# Reworking a Small Helical Binder, One Round at a Time

The target is a transposase IS200-like domain-containing protein from Bacteria.

Target sequence: MREPLAYFLTWRTFGTWLHGDDRGSVDRKHKTFGSPLLSPEPAFVQRNRNRMSGPAVVLNQRQRHLVDAAIRERCRHAGWVLLALNVRTNHVHAVVAASEPAEQVMVSLKAWATRRLRDDGVAAGKIWARHGSTRYIWDEAGLENTCLYVTDLQDDPPA

Starting binder, 64 residues: MKNLTREELAELAEKYIAEPNAGIKDSLLNEDVPLTPRMREIILIGLRIGARRVERKRERERER

This is the structural model for those sequences.
Amino acid sequence: MREPLAYFLTWRTFGTWLHGDDRGSVDRKHKTFGSPLLSPEPAFVQRNRNRMSGPAVVLNQRQRHLVDAAIRERCRHAGWVLLALNVRTNHVHAVVAASEPAEQVMVSLKAWATRRLRDDGVAAGKIWARHGSTRYIWDEAGLENTCLYVTDLQDDPPA
Amino acid sequence: MKNLTREELAELAEKYIAEPNAGIKDSLLNEDVPLTPRMREIILIGLRIGARRVERKRERERER
């Protein structure tokens, strides 16, 4: 197969990191996943964190619903098949089949989500972190496993 | 076969009500977008995944 079946897309809100799973604090300081880490943050990024935006963007329940609806609407409008979606307080996971490039799909979903949040009164300023993750899903087993992963994260955050 | 109509695909998605089938139904509702052979392939895979999820839920309910 020369084309992937679908894309696994992940992006986060501005000012947050993808270390918000139940393990907590493992993150930035060392080998999160066996990668040789030689990429310290540039000084510009650190200064921006300290001055420009203040608090991280965290989505409340209403905002998560609006983002969910915006992403579903965009996929319906574009003819993309949405296979899984999980909108959390600080990040989004989506599994989407489309013929457009994965990064283009992700940018479009971010843009539609931003518009819906601004229509609801979210102030100007950055909502999403600049980048995200795009991964290709090549077969049915990978698709099923990824969809289950995405859905389990959204199943019930009980007290 | 792989030449199922939008209506036939929607009936299958309704039969297996689980993710990913909710997103598949959204795709089938927009008749302005053509249902390409690639979309059909992806939809059929998603329907199989959804059917497995429904069966797993039924098994869990019986084991309680």

Every structure and every verdict below comes from computational prediction of how good the interface looks; nothing here has been measured in a laboratory.

## V33Q/E41F

The first round changed two binder positions: V33Q, in a loop, and E41F, on helix 3. When V33Q/E41F was introduced into the baseline, meaning the best design so far, predicted binding to the target declined. The starting design therefore stayed as the baseline.

V33 had rested against the target's G79, and Q33 still did. E41 had made only slight contact with the target's L5, whereas F41 packed firmly against it. Elsewhere, the binder's E19 lost its salt bridge with the target's R72, and I45 lost its packing on L5. One plausible reading is that the new aromatic ring took over the surface I45 had been using, so little was gained. The two edits came together, so neither can be blamed alone.

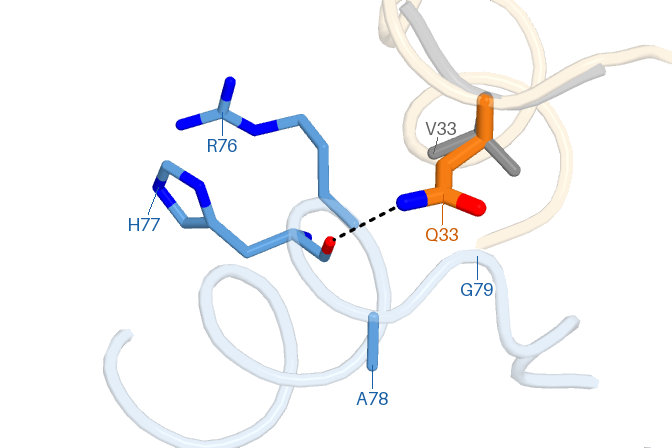
Close-up of V33Q near the target's R76, H77, A78 and G79, with the old side chain in gray, the new one in orange and the target's residues in blue. Here and below, any dashes link polar atoms that lie close in one sampled model; only those that persist from model to model count as bonds in the text.

## A22S

This round made one edit, A22S, in the binder loop that leads into helix 2. In simulations of the complex, the A22S variant was predicted to bind more favorably than the baseline, and it became the new baseline.

A22 had no lasting contact with the target. S22 formed a hydrogen bond to R72, but through its backbone, not its new hydroxyl. Next door, N21 gained a hydrogen bond to the target's T151, and M39 on helix 3 now packed on G79. The price was E19's salt bridge with R72. The gain probably reflects the loop settling better as a whole, since the serine side chain itself made no recorded contact. Why serine should bring that about, the contacts don't say.

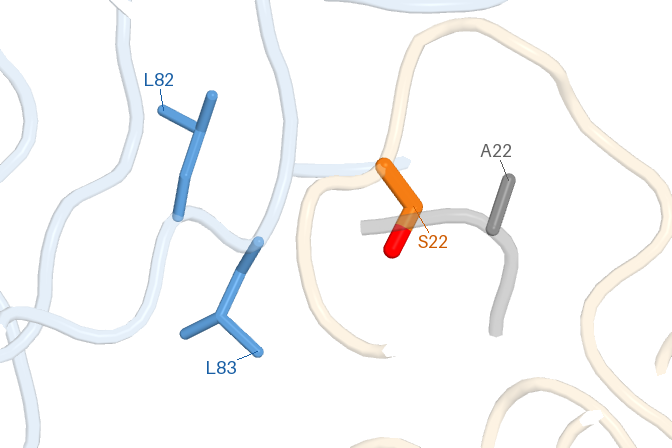
Close-up of A22S beside the target's L82 and L83, with the old binder laid onto the new pose.

## N21D/S22G

Two neighboring loop positions changed next: N21D and S22G. With N21D/S22G applied, binding to the target was presumably reduced, and the baseline was kept.

N21 had been well anchored, pairing backbone to backbone with the target's L85 and hydrogen bonding to T151. D21 kept only loose contact with R72, A84, L85 and T151. G22 preserved the backbone hydrogen bond to R72, so that link does not account for the drop. R38 gained a hydrogen bond to the backbone of the target's E3, while M39 lost its packing on G79 and I42 lost its packing on L83. The likeliest cause is the loss of N21's anchoring, though with paired edits that remains a suspicion.

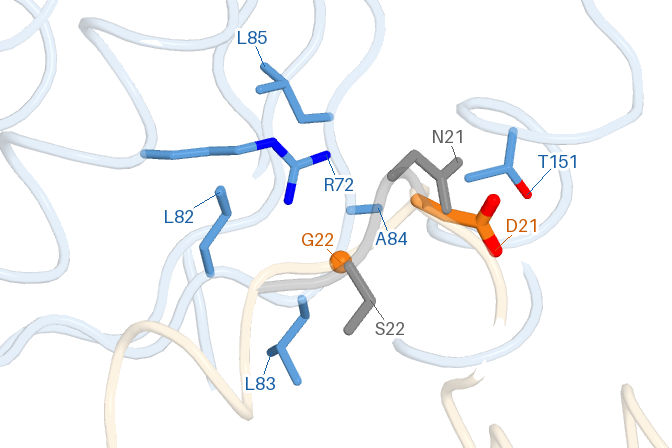
Close-up of N21D and S22G, with the target's R72, L82, L83, A84, L85 and T151 drawn.

## E19S/G23H

The same loop was edited at both ends: E19S and G23H. The effect of E19S/G23H on target engagement was predicted to be a large reduction relative to the baseline, so neither edit was carried forward.

S19 did find a partner, hydrogen bonding to T151, where E19 had no steady contact. G23 had paired backbone to backbone with the target's L82; H23 gave that up and packed its ring on L82, L83 and A84. S27 gained hydrogen bonds to the backbones of W80 and L82, but P20 lost its backbone bond to R72, and N21 lost its links to both L85 and T151. Glycine has no side chain, so a bulky ring there may have pushed the loop out of register with the target strand. The round cannot separate that from the effect of E19S.

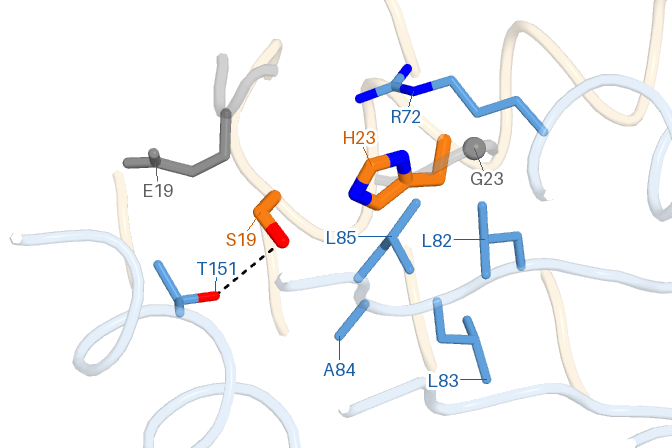
Close-up of G23H and E19S, with the target's R72, L82, L83, A84, L85 and T151 drawn.

## S27I/N30D

This round paired S27I, on helix 2, with N30D, in the loop after it. When S27I/N30D was introduced into the baseline, predicted binding to the target improved, and both edits were carried forward.

Residue 27 contributed little directly in either form: S27 only brushed W80 and V81, and I27 only brushed W80. Position 30 changed more. N30 had packed on R76 and used its side chain to hydrogen bond to that residue's backbone. D30 kept the packing and formed a salt bridge with R76 instead, while V33 also came to pack on R76. Placing a negative charge against a positive one is a sensible explanation for the gain, although S27I may have contributed too.

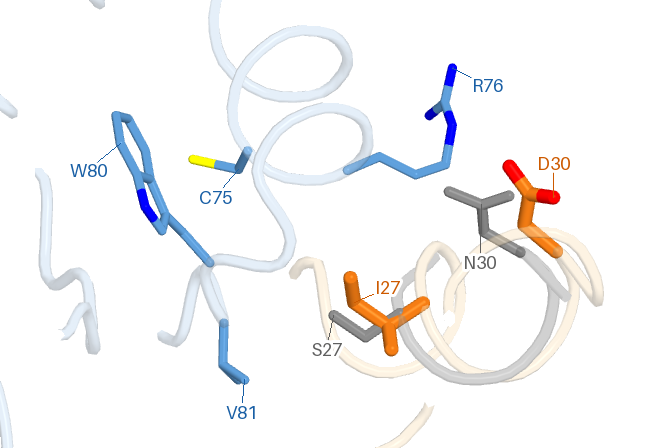
Close-up of N30D and S27I, with the target's C75, R76, W80 and V81 drawn.

## S22E

The single edit was S22E, back in the binder loop facing R72. In simulations of the complex, the S22E variant was predicted to bind less favorably than the baseline, which stayed in place.

On paper, a negative charge near an arginine sounds attractive. Yet E22 formed no salt bridge with R72; it merely kept the backbone hydrogen bond that S22 already had. Meanwhile N21 lost its hydrogen bond to T151. The longer, charged side chain may have disturbed the loop without earning a contact of its own.

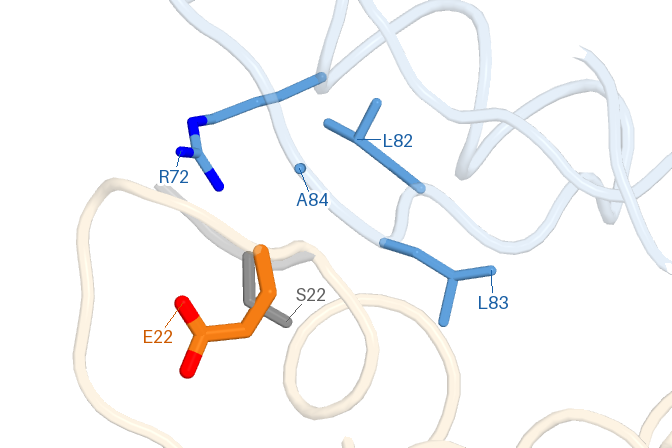
Close-up of S22E, with the target's R72, L82, L83 and A84 drawn.

## I43V/I45P

Two positions on helix 3 changed together: I43V and I45P. With I43V/I45P applied, binding to the target was presumably reduced by a wide margin, and the baseline was retained.

Before the edits, I43 packed on the target's V81, and I45 packed on L5 and E140. Afterward the prediction settled on no reliable placement for the binder, so there are no new contacts to interpret. Proline is a poor fit inside a helix, and helix 3 carries much of this interface, which makes I45P the natural suspect. I43V was the milder change, but it was not tested separately here.

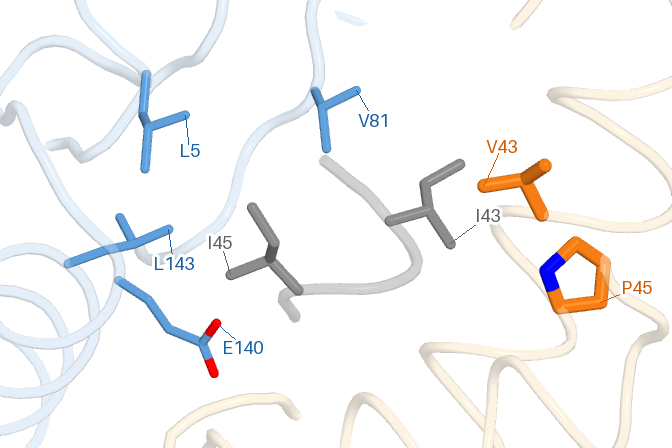
Close-up of I43V and I45P, with the variant laid onto the earlier design's pose and the target's L5, V81, E140 and L143 drawn.

## S22T/R52P

This round combined S22T, in the loop, with R52P, on helix 3. The effect of S22T/R52P on target engagement was predicted to be a reduction relative to the baseline, so the baseline did not change.

T22 looked productive: it kept the backbone bond to R72, added a side-chain hydrogen bond to the backbone of L82 and packed on L83. At the other site, R52 had formed salt bridges with the target's E140 and E144, and P52 had no steady contact at all. I24 also lost its packing on L83. Losing a positive charge opposite two acidic residues probably outweighed the loop's gains, but S22T was never judged on its own.

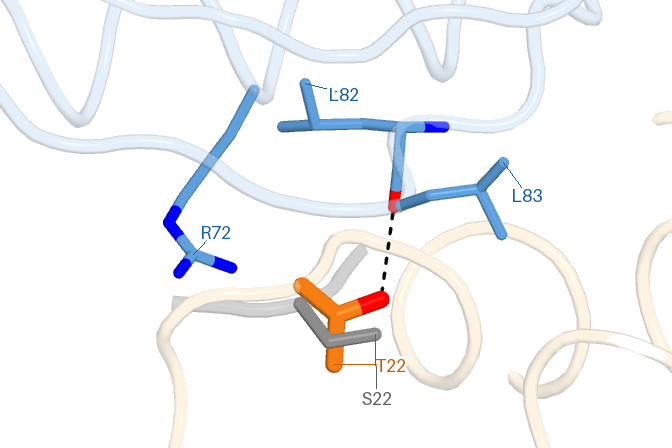
Close-up of S22T, with the target's R72, L82 and L83 drawn.

## I24G

The edit was I24G, at the start of helix 2. When I24G was introduced into the baseline, predicted binding to the target declined, and the edit was dropped.

I24 had packed on L83, while G24 only brushed R72. The neighboring loop rearranged: G23 swapped its backbone pairing from L82 to L83 and gained a backbone bond to R72, and N21 packed on N86 but lost its hydrogen bond to T151. P20 lost its backbone bond to R72. Removing a greasy side chain from a greasy surface likely cost both packing and the loop's position.

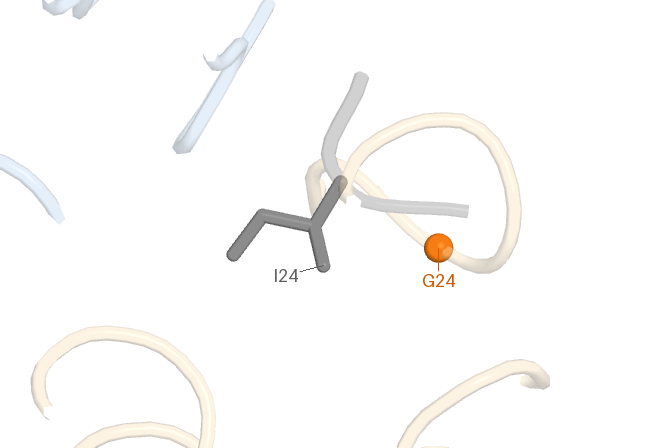
Close-up of I24G, with the old binder laid onto the new pose and no target residue near enough to be drawn.

## D30L

This round revisited the loop after helix 2 with D30L. In simulations of the complex, the D30L variant was predicted to bind less favorably than the baseline, so D30 stayed.

L30 still packed on R76 but could not keep the salt bridge. N21, some distance along the binder, also lost its hydrogen bond to T151. Because this edit stood alone, it supports the idea that the negative charge at position 30 matters: a side chain that only packs was not an equal substitute.

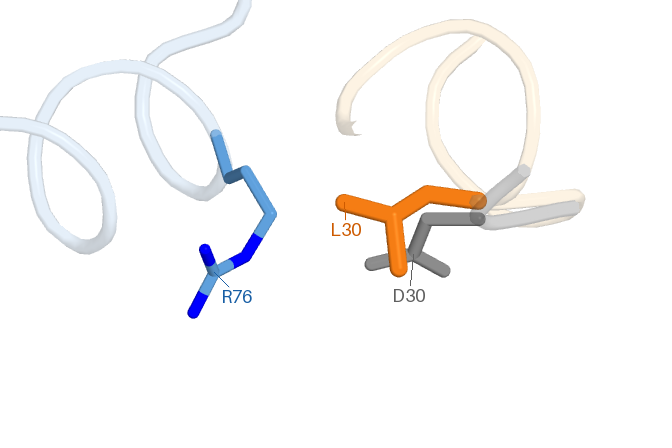
Close-up of D30L beside the target's R76.

## R52W

Helix 3 was edited at one position, R52W. With R52W applied, binding to the target was presumably reduced, and the baseline held.

R52 had bridged to both E140 and E144. W52 packed on E144 and made no salt bridge. Tryptophan offers a large surface but no positive charge, and this patch of the target is acidic, so the trade was probably a poor one. Here the loss can be assigned to position 52 itself.

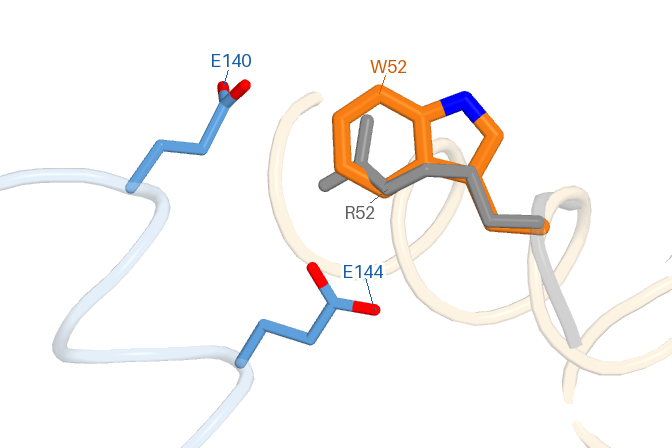
Close-up of R52W, with the target's E140 and E144 drawn.

## I24F/I43V

Two hydrophobic positions changed: I24F on helix 2 and I43V on helix 3. The effect of I24F/I43V on target engagement was predicted to be a large reduction relative to the baseline, and both edits were discarded.

F24 packed on V81 and L83, a wider contact than I24's with L83 alone. V43, a little shorter than isoleucine, only grazed V81, where I43 had packed firmly. Other losses were more widespread: N21's hydrogen bond to T151, D26's salt bridge with R72 and V33's packing on R76. The larger ring may have shifted helix 2 off its charged partner, but the pair cannot be untangled.

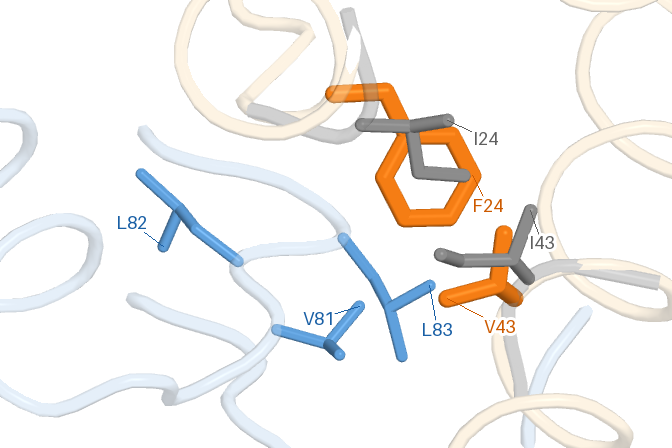
Close-up of I24F and I43V, with the target's V81, L82 and L83 drawn.

## N21I

The edit was N21I, in the loop alongside the target's L85. When N21I was introduced into the baseline, predicted binding to the target declined, and N21 was kept.

I21 retained the backbone pairing with L85, which does not depend on the side chain. It replaced the hydrogen bond to T151 with packing on that same residue, and lost N21's packing on L85. A polar side chain seems better suited to this spot than a purely greasy one.

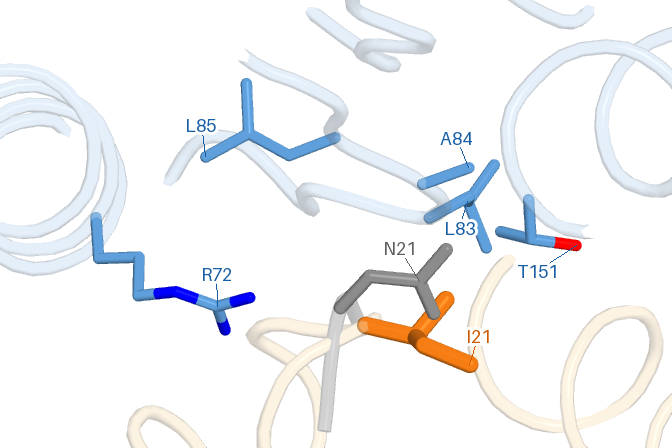
Close-up of N21I, with the target's R72, L83, A84, L85 and T151 drawn.

## M39F/R56N

Two helix 3 positions changed: M39F and R56N. In simulations of the complex, the M39F/R56N variant was predicted to bind far less favorably than the baseline, which was left unchanged.

M39 had packed on G79 and V81, and R56 had formed a salt bridge with E144. The variant gave no trustworthy pose, so its new contacts cannot be read. Asparagine carries no charge to offer E144, and phenylalanine is bulkier than methionine; either change could have hurt, and nothing here separates them.

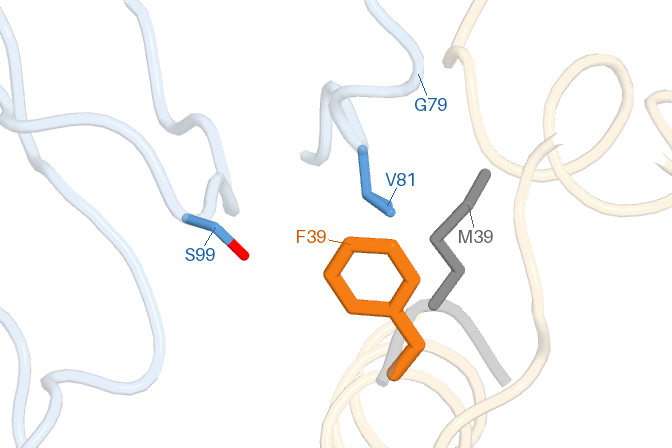
Close-up of M39F, with the target's G79, V81 and S99 drawn.

## P20I

This round changed one loop residue, P20I. With P20I applied, binding to the target was presumably enhanced, and the variant became the new baseline.

The direct contacts would not have suggested it. P20's backbone hydrogen bond to R72 disappeared, and I20 only brushed L83, A84 and T151. The neighbors tell more: N21 exchanged its bond to T151 for hydrogen bonds to D68 and R72, and S22 now packed on L83, though I24's own packing there weakened. The improvement may come from N21's new polar partners rather than from isoleucine itself.

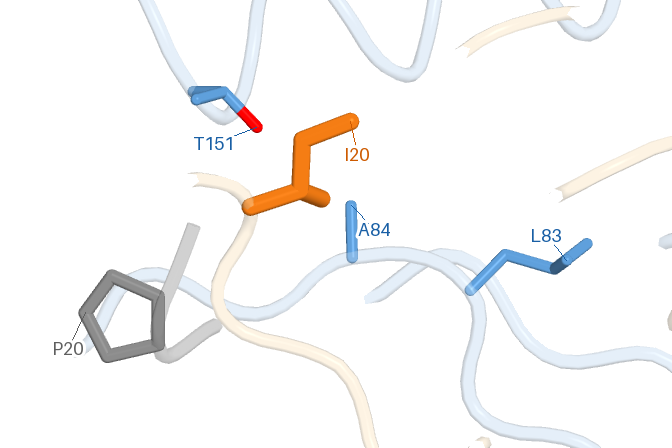
Close-up of P20I, with the old binder laid onto the new pose and the target's L83, A84 and T151 drawn.

## I24V

The edit was I24V, on helix 2. The effect of I24V on target engagement was predicted to be a large reduction relative to the baseline, so I24 remained.

The direct change was small: I24 lightly touched V81, L82 and L83, and V24 touched only V81 and L82. R38 even gained a salt bridge with E3. But N21 lost its hydrogen bond to D68 and its links to L85. The slightly smaller side chain may have let the loop slip, though the contacts alone hardly explain so large a drop.

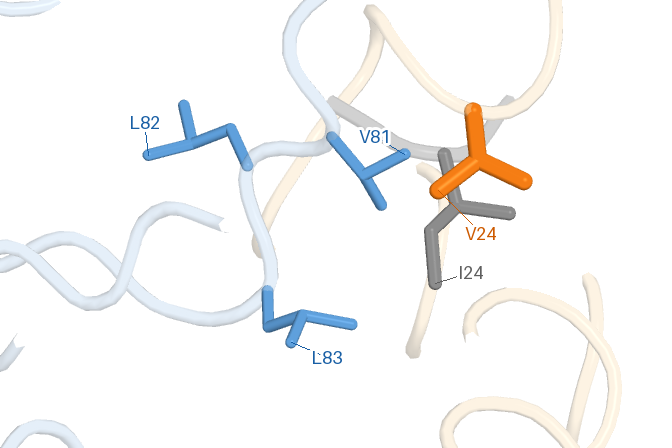
Close-up of I24V, with the target's V81, L82 and L83 drawn.

## I24M/R52Q

This round joined I24M, on helix 2, with R52Q, on helix 3. When I24M/R52Q was introduced into the baseline, predicted binding to the target declined sharply, and neither edit was kept.

M24 brushed the same three residues as I24: V81, L82 and L83. Q52, however, only touched E144, where R52 had held salt bridges with E140 and E144. Glutamine is polar but neutral, so the missing charge is a reasonable explanation, with any share due to I24M unknown.

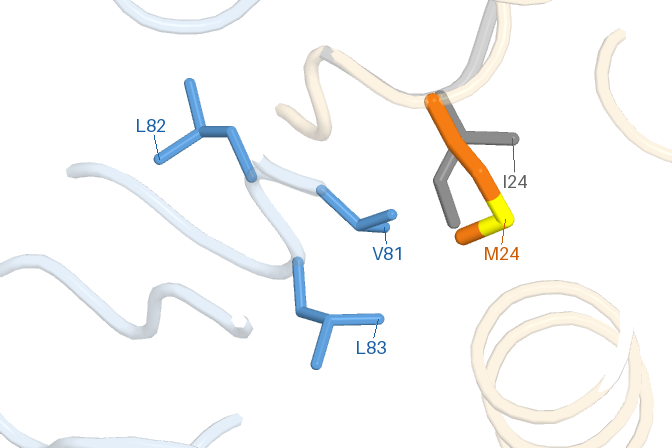
Close-up of I24M, with the target's V81, L82 and L83 drawn.

## R38W

The edit was R38W, on helix 3. In simulations of the complex, the R38W variant was predicted to bind about as favorably as the baseline. With no predicted advantage, it was not carried forward.

R38 had used its side chain to hydrogen bond to the backbone of P4. W38 gave that up and packed on A97 and A98. N21 gained packing on L85, while I43 lost its packing on V81. Swapping a polar contact for a hydrophobic one appears to have roughly balanced out.

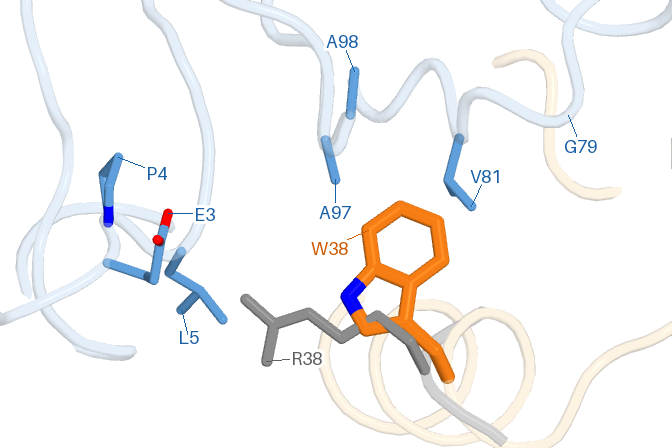
Close-up of R38W, with the target's E3, P4, L5, G79, V81, A97 and A98 drawn.

## The design that came out on top

The best design overall was the baseline set by P20I, which also carries A22S, S27I and N30D. It was predicted to bind far better than the starting design, with a confidently modeled interface.

Final binder: MKNLTREELAELAEKYIAEINSGIKDILLDEDVPLTPRMREIILIGLRIGARRVERKRERERER

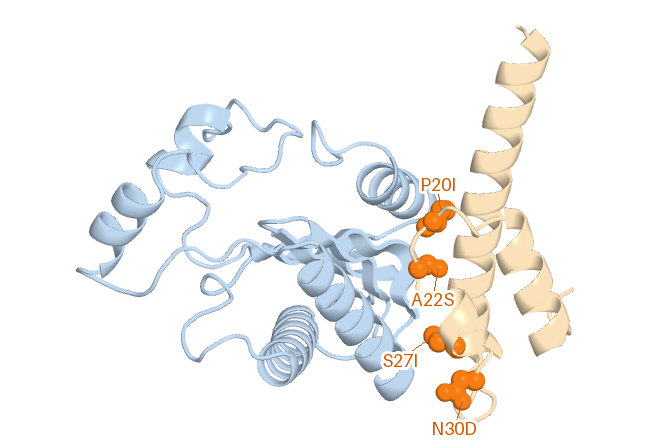
The whole final complex, with the target in pale blue, the binder in pale orange and the side chains that differ from the start as orange spheres.

## What this target wants from a binder

The predictions favor a binder that reads this surface in three parts. The first is a loop that lies along the target strand at L82 to L85. N21 is its key residue, reaching D68 and R72 while pairing with L85; the aspartate and isoleucine variants both fared worse in the predictions, the former alongside S22G. Serine looks better suited to position 22 than alanine or glutamate. Glycine at 23 looks worth keeping, since the one bulky replacement came with a large predicted loss, though in company with E19S. Isoleucine at 20 was favored over proline.

The second part is hydrophobic. I42, I43, I45 and M39 cover L5, G79, V81, L83 and A97, and the predictions favor leaving them as they are, although I43, I45 and M39 were only ever changed in pairs and I42 was never changed. I24 deserves particular caution: glycine and valine each lowered predicted binding alone, and phenylalanine and methionine did so in combinations.

The third part is charge. The target's E140, E144 and D152 call for positive side chains, supplied by R48, R52, R53 and R56. At position 52, tryptophan alone was predicted to be worse, and proline and glutamine were worse in pairs. The target's R72 and R76 call for the opposite, met by D26 and D30, and replacing D30 with leucine cost predicted binding. Position 38 is more forgiving, with arginine and tryptophan predicted to be about equal.

What to avoid follows from this: neutral or greasy substitutes for the charged residues at 30 and 52, and, with less certainty because the evidence comes from paired edits, proline within helix 3 and a bulky side chain at 23. A new contact is also not enough by itself, because several variants gained one while contacts elsewhere were lost.